Target, 7,8-dihydroneopterin aldolase from Actinomycetota: MDEIRLRGLTVTGHHGVFEQEKREGQPFVIDATLGVDTREAARTDHLGDTVDYGALADELAEIVAGPSFDLIETLAERLAETALELAGVQWVEIVVHKPQAPIARQFADVAVKIRRERS

Starting minibinder, 68 residues: RRLERQEKGGRVYWFFRFGDTYIIFAYNREERTLYVLNRTTGEQERFEDVTEEEAEAIVEAIAEEAAQ

The predicted pose of the binder on its target:
């Protein structure tokens, strides 16, 4: 199955259990991979025959900038649910990165990766 | 090592670990606010209108108490 990949969508969000995180916010980075069949769009060369990943990027950004969740697992689930509502998307893989998480060690990133399929 | 200080994302953090106790402190210089999260219990506190020096003193006092 072919894939459409949206990588590095960076949005300020307020997710976390720490009140500092809820009040001040931090950058979150989203990767979304969509399982789709791209053959019809390629055959017709019509914009209307492909997944509207521009609209998807806007919707995902609104969720990340929206109401706070305590866990990035919860955020990832909500992003996946939204992506699966797009016509033609058979499955989605969401990665939520939280590079500025308040953790005692030096690190480049911490992330949650989930995969969800249309039932 | 019980108490570690780090600067990250434009903030000052202290991380306290001793036995089963894990406490995170975050100080916002612009807001002059110290946030405290006890990761072990889930309890949180906030100290407003404090200088960085005052915040550090609070951090040390909480860490010393938690170490007893």
């Amino acid at each position: 199955m072919d894939e459409i990949r949206l990588r590095g969508l960076t949005v300020t969000g307020h997710h976390g259990v720490f009140e500092q995180e809820k009040r001040e916010g931090q950058p979150f980075v989203i990767d979304a991979t969509l399982g789709v069949d791209t053959r019809e769009a390629a055959r017709t060369d019509h914009l209307g025959d492909t997944v509207d990943y521009g609209a998807l990027a806007d919707e995902l950004a609104e969720i990340v900038a929206g109401p706070s969740f305590d866990l990035i697992e919860t955020l990832a689930e909500r992003l996946a649910e939204t992506a699966l509502e797009l016509a033609g998307v058979q499955w989605v893989e969401i990665v939520v990165h939280k590079p500025q998480a308040p953790i005692a060690r030096q690190f480049a990133d911490v992330a949650v990766k989930i995969r969800r399929e249309r039932s | 090592r019980r108490l570690e200080r780090q600067e990250k994302g434009g903030r000052v953090y202290w991380f306290f670990r001793f036995g089963d106790t894990y406490i995170i402190f975050a100080y916002n210089r612009e807001e002059r606010t110290l946030y405290v999260l006890n990761r072990t219990t889930g309890e949180q506190e906030r100290f407003e209108d404090v200088t960085e020096e005052e915040a550090e003193a609070i951090v040390e006092a909480i860490a010393e108490e938690a170490a007893q």

The site comprised two stretches of the target. One ran from loop residues Val17 and Phe18, through helical Glu19, Gln20, Arg23 and Glu24, to Gly25; the other was a loop from Gln100 to Phe107. The binder met both mainly with side chains from its five strands. All structures and outcomes here were computed, and none was checked by experiment.

The first candidate combined Glu4→Ile and Gly9→Asn, and the predicted effect on binding was positive. In a binder loop, Asn9 rested against target Gln100, which glycine had only grazed. On strand 1, Ile4 lost the glutamate's faint contact with target Ala104 and Arg105. The added loop contact was a plausible cause, though this candidate could not separate the mutations. Both entered the working design.

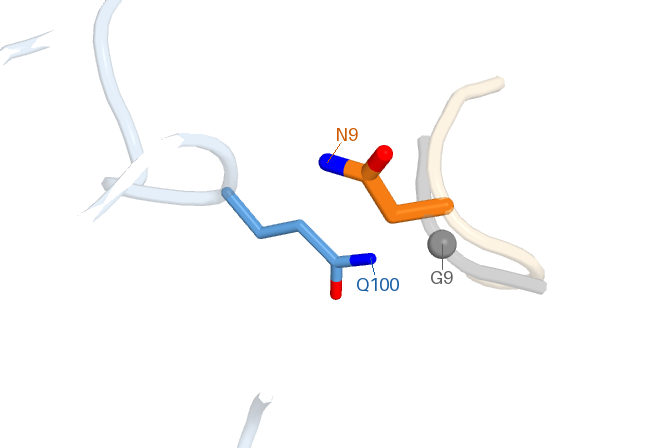
Gly9→Asn beside target Gln100, with the old side chain in gray, the new one in orange and target residues in blue. Throughout, dashed lines are the polar contacts of just the one model drawn; the text counts only contacts that most of the models share.

When it came to Arg11→Gln with Gln44→Asp, predicted binding got far worse, and the binder could not be placed reliably. On strand 2, Arg11 had formed a salt bridge with target Glu24, touched Gln20 and hydrogen-bonded to the Gly25 backbone. On strand 5, Gln44 had hydrogen-bonded to the backbone of target Val17 and Glu19. Glutamine lacks arginine's charge, and aspartate is shorter than glutamine and cannot donate such bonds, so either loss could have mattered.

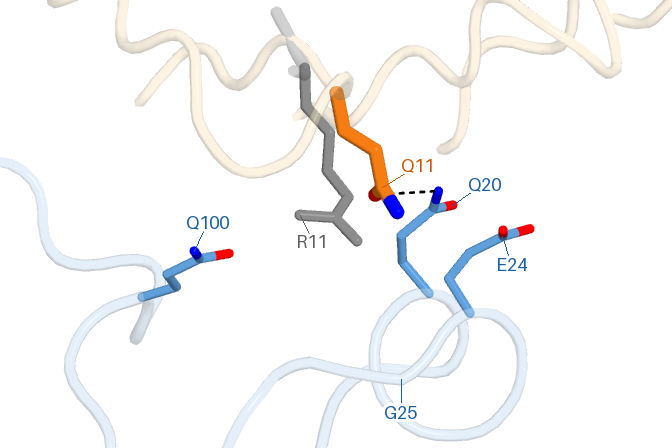
Arg11→Gln, with target Gln20, Glu24, Gly25 and Gln100.

The consequence of Arg46→Val was stronger predicted binding. This strand 5 arginine had paired with target Glu19, but in the starting model it also sat near the like-charged target Arg23. Valine lay against Arg23 instead, while binder Glu48 gained a salt bridge to that residue and binder Tyr35 reached target Glu24. Relieving repulsion apparently outweighed the lost ion pair, and Val46 was kept.

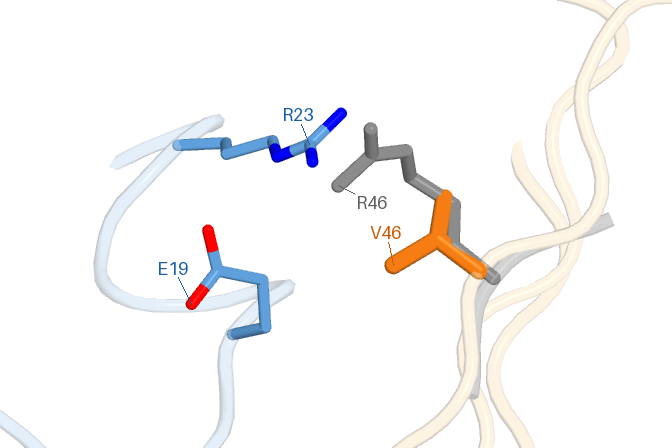
Arg46→Val, with target Glu19 and Arg23.

Next came Lys8→Arg with Ile24→Gln, which hurt predicted binding. On strand 1, Arg8 kept the lysine's hydrogen bond to the target Ile103 backbone and added one to Ala101. On strand 3, Gln24 still touched target Phe18 and bonded to the Pro102 backbone, while binder Arg11 lost contact with target Gln20. The added hydrogen bonds may not have repaid placing a polar group against an aromatic ring. Neither mutation was retained.

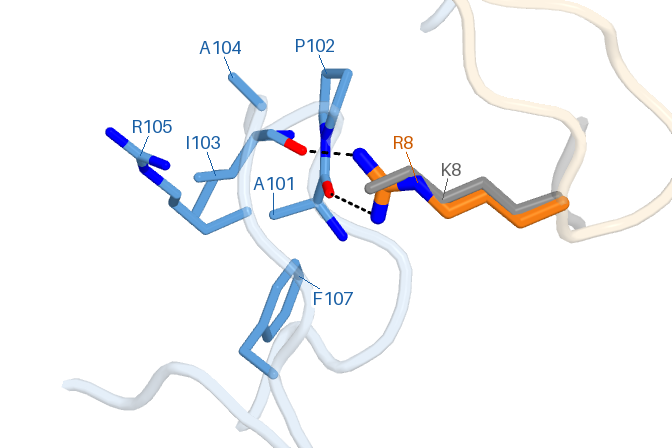
Lys8→Arg, with the target loop from Ala101 to Arg105, and Phe107.

With Arg11→Ala and Ile24→Tyr, binding worsened sharply in the prediction. Ala11 kept none of the arginine's contacts, whereas Tyr24 still met target Phe18. Binder Tyr35 also lost contact with target Glu24, and Val46 with target Arg23. The missing salt bridge was a likely contributor, although the bulkier tyrosine could have shared the blame.

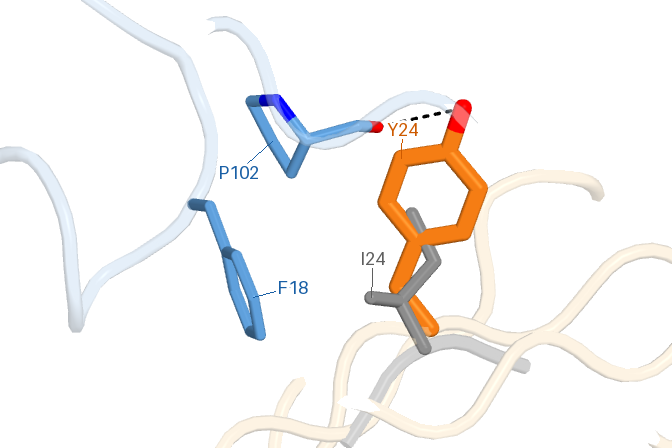
Ile24→Tyr, with target Phe18 and Pro102.

The computed effect of Arg11→Tyr with Tyr35→His was strongly negative. Tyr11 touched and hydrogen-bonded to target Gln20 and Glu24, but offered no salt bridge or bond to Gly25. On strand 4, Tyr35 had covered target Phe18, Glu19, Gln20, Arg23 and Glu24, and the smaller histidine fell short of Glu24. Binder Asn28 lost packing there too, suggesting a generally looser hold on the helix.

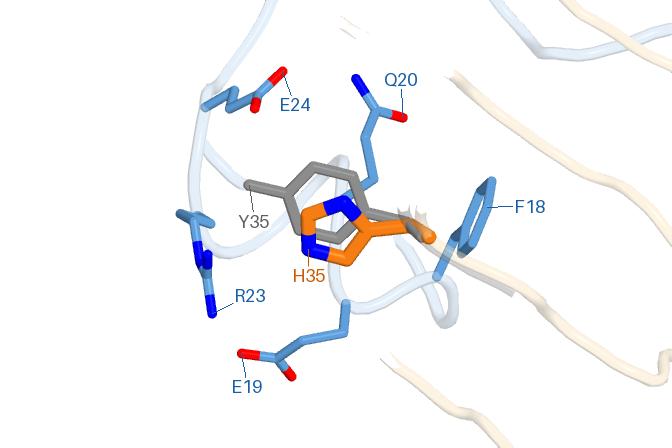
Tyr35→His, with target Phe18, Glu19, Gln20, Arg23 and Glu24.

As for Ile24→Gln alone, predicted binding got worse. Binder Gln24 again touched target Phe18 and bonded to the Pro102 backbone, and binder Tyr13 gained contact with Pro102. The edge of Phe18 thus seemed better served by a hydrocarbon than by an amide, which is costly to strip of water. This mutation could also have accounted for the earlier loss alongside Arg8.

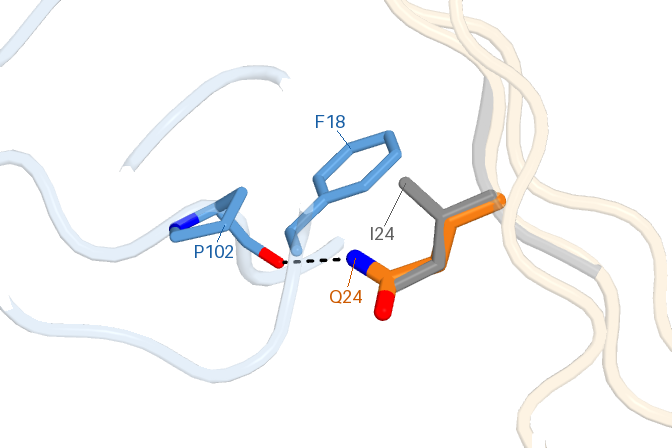
Ile24→Gln, with target Phe18 and Pro102.

The consequence of Phe25→Asn was essentially preserved binding in the model. This strand 3 residue had only brushed target Phe18, and asparagine made no lasting contact, so there was probably little interface to lose. The working design kept Phe25.

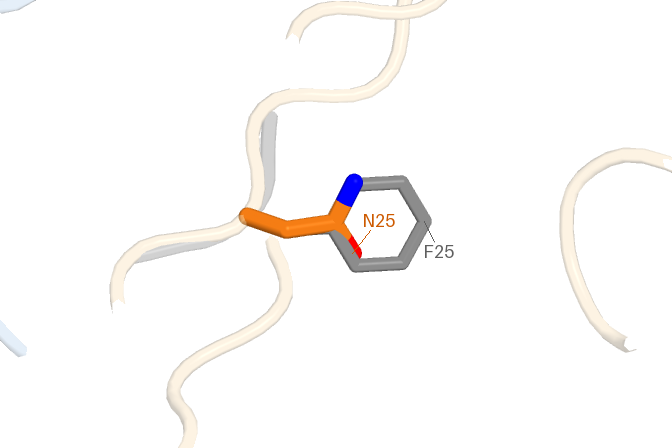
Phe25→Asn, with no target residue near enough to be drawn.

The next candidate, Val36→Leu, left predicted binding about the same. Both side chains on binder strand 4 made only glancing contact with target Phe18. Neighbouring side chains on a strand point to opposite faces, which may explain why extra bulk next to binder Tyr35 added nothing. Val36 stayed.

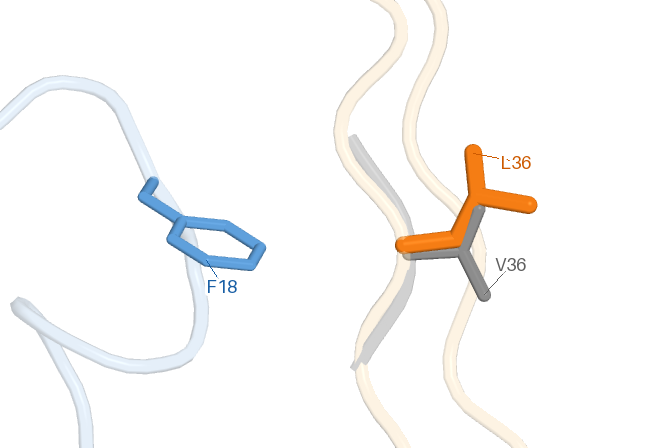
Val36→Leu, with target Phe18.

For Gln44→Tyr, modelled binding worsened greatly, and no dependable bound arrangement emerged. Binder Gln44 had lain against target Phe18 and Glu19 while bonding to the Val17 and Glu19 backbone. A large, rigid ring probably could not reproduce the amide's fit. As a lone mutation, this pointed directly to the importance of position 44.

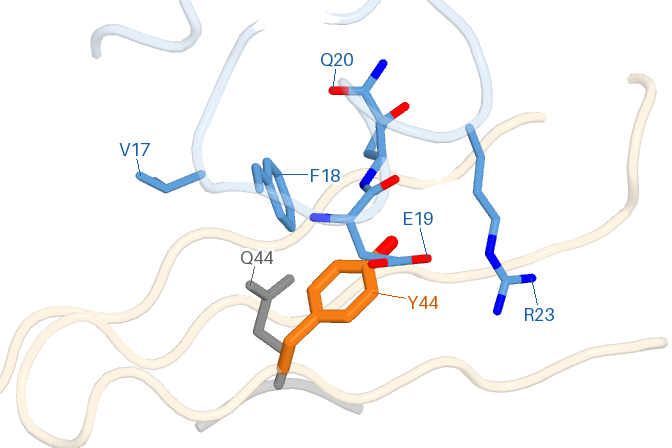
Gln44→Tyr laid onto the earlier design's pose, with target Val17, Phe18, Glu19, Gln20 and Arg23.

The predicted effect of the reversion Asn9→Gly was negative. The binder loop lost its contact with target Gln100, and a new one between binder Tyr13 and target Pro102 did not compensate. This supported a contribution from Asn9 itself, so it remained in the working design.

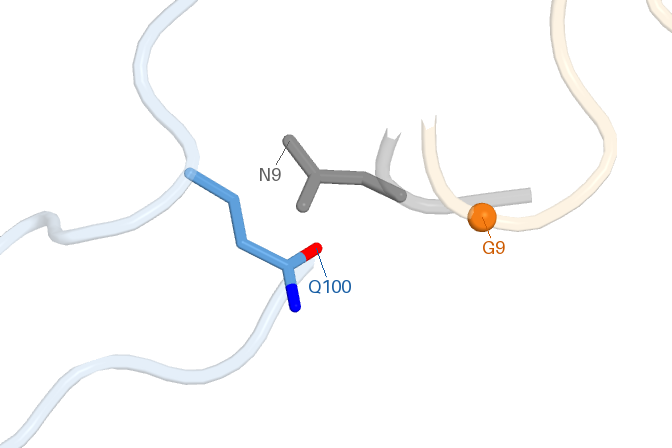
Asn9→Gly, with target Gln100.

When it came to Asn9→Asp with Arg11→Tyr, computed binding got much worse. Asp9 still lay against target Gln100, and Tyr11 again traded the salt bridge and backbone bond for neutral contacts with target Gln20 and Glu24. Both mutations made the binder more negative near an acidic helix. Hydrogen bonding seemed a poor substitute for Arg11's charge, though the aspartate's share was unresolved.

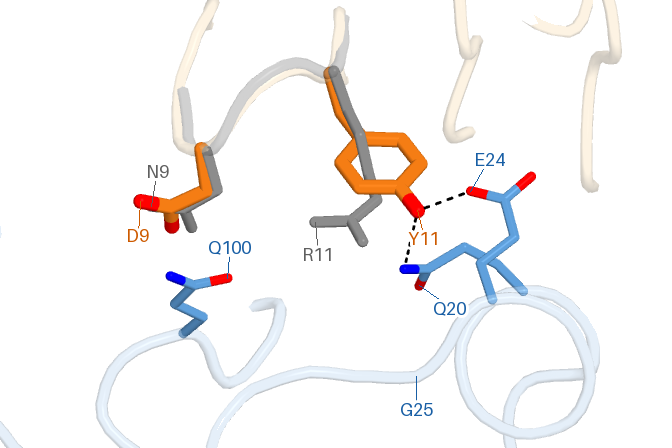
Arg11→Tyr and Asn9→Asp, with target Gln20, Glu24, Gly25 and Gln100.

The consequence of Phe25→Arg with Tyr35→Ser was greatly weakened predicted binding, with the binder's placement left uncertain. Serine was too small to replace the tyrosine's broad cover of target Phe18 and the helix. Binder position 25 had tolerated asparagine, making Ser35 the likelier cause, but Arg25 might have disturbed the binder's fold.

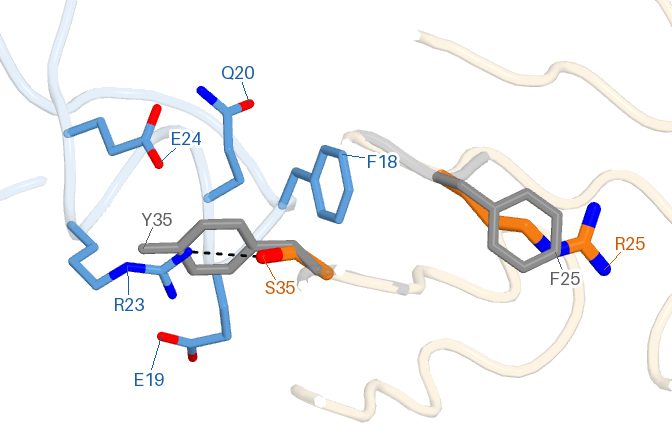
Tyr35→Ser and Phe25→Arg, with target Phe18, Glu19, Gln20, Arg23 and Glu24.

Another candidate joined Gln6→Ala, Lys8→Arg, Tyr22→Arg and Thr33→Val, and together they helped predicted binding. On strand 1, Ala6 gave up the glutamine's packing and backbone hydrogen bond at target Ala104, while Arg8 now bonded to the backbone of both Ile103 and Ala104. Binder positions 22 and 33, on strands 3 and 4, had no persistent target contact before or after. Shortening residue 6 may have made room for the arginine, but no single mutation could be credited. All four were carried forward.

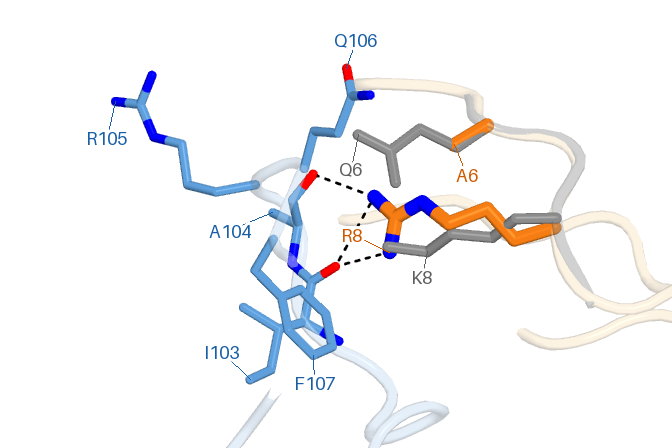
Lys8→Arg and Gln6→Ala, with target Ile103, Ala104, Arg105, Gln106 and Phe107.

With Phe15→Val and Ala26→Gly, binding worsened in the model. On strand 2, Phe15 had spanned target Pro102, Ile103 and Ala104, but valine reached only Ala104. On strand 3, Gly26 scarcely met target Phe18 and Gln20, which alanine had pressed against. Binder Arg8 also lost its bond to target Ala104. New contacts between strand 1 and the target loop apparently could not offset the thinner packing, and the pair was dropped.

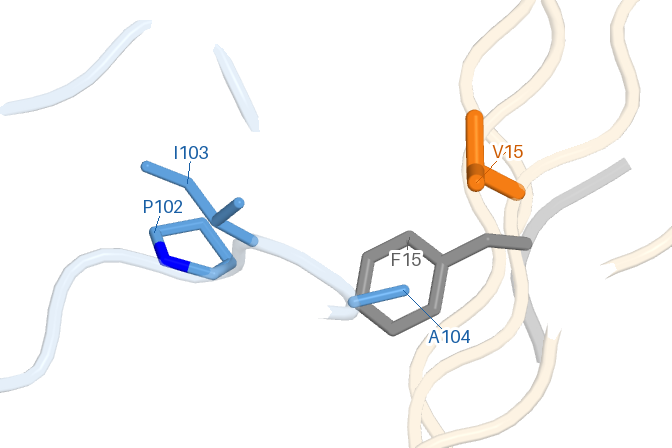
Phe15→Val, with target Pro102, Ile103 and Ala104.

The predicted effect of Arg8→Phe was strongly negative, and the complex no longer took a trustworthy pose. Phenylalanine cannot donate the side-chain hydrogen bonds that binder Arg8 had made to the backbone of target Ile103 and Ala104. Since lysine had also bonded there, the position appeared to need a long, positively charged donor.

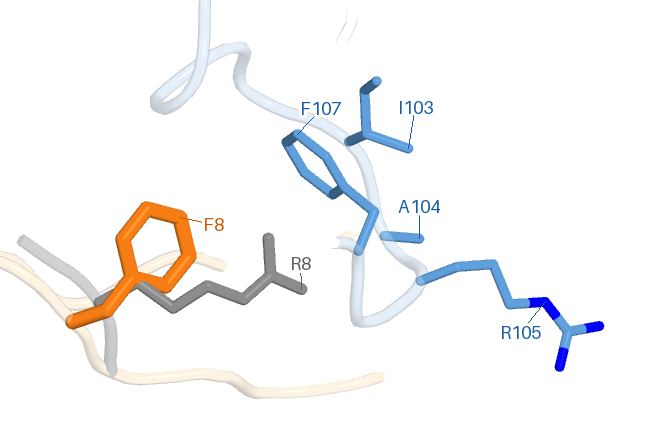
Arg8→Phe laid onto the earlier design's pose, with target Ile103, Ala104, Arg105 and Phe107.

The best design overall carried Glu4→Ile, Gln6→Ala, Lys8→Arg, Gly9→Asn, Tyr22→Arg, Thr33→Val and Arg46→Val. It was predicted to bind far better than the start, with a confidently modelled interface.

Final sequence: RRLIRAERNGRVYWFFRFGDTRIIFAYNREERVLYVLNRTTGEQEVFEDVTEEEAEAIVEAIAEEAAQ

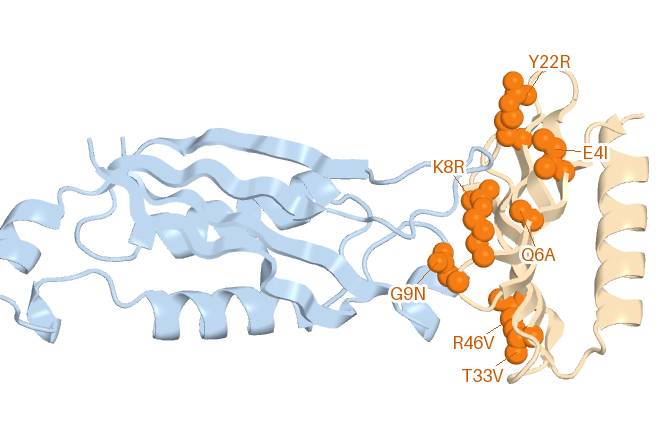
The whole final complex, with the target in pale blue, the binder in pale orange and side chains that differ from the start as orange spheres.

Around target Phe18, the predictions favored nonpolar packing from binder Ile24, Ala26, Leu37 and Tyr35, with Gln44's amide bonding to the neighbouring backbone. Along the helix, they favored Tyr35's broad ring, Arg11 and Asn28 opposite target Glu24, and an uncharged Val46 with acidic Glu48 beside target Arg23. At the other loop, they favored Arg8 donating to the target backbone, Asn9 against target Gln100 and Phe15 across target Pro102 to Ala104. The evidence was most direct for binder positions 8, 9, 24, 44 and 46, each mutated alone. Positions 11, 15, 26 and 35 were changed only in pairs, and 28, 37 and 48 were never varied.

The predictions argued against aromatics at binder positions 8 and 44, glutamine at 24, glycine at 9 and a positive charge at 46. Less directly, they argued against removing the charge at 11 or shrinking 15, 26 or 35. The single substitutions at 25 and 36 made little difference, and extra hydrogen bonds did not guarantee a predicted gain when they came at the cost of charge pairing or a nonpolar side chain.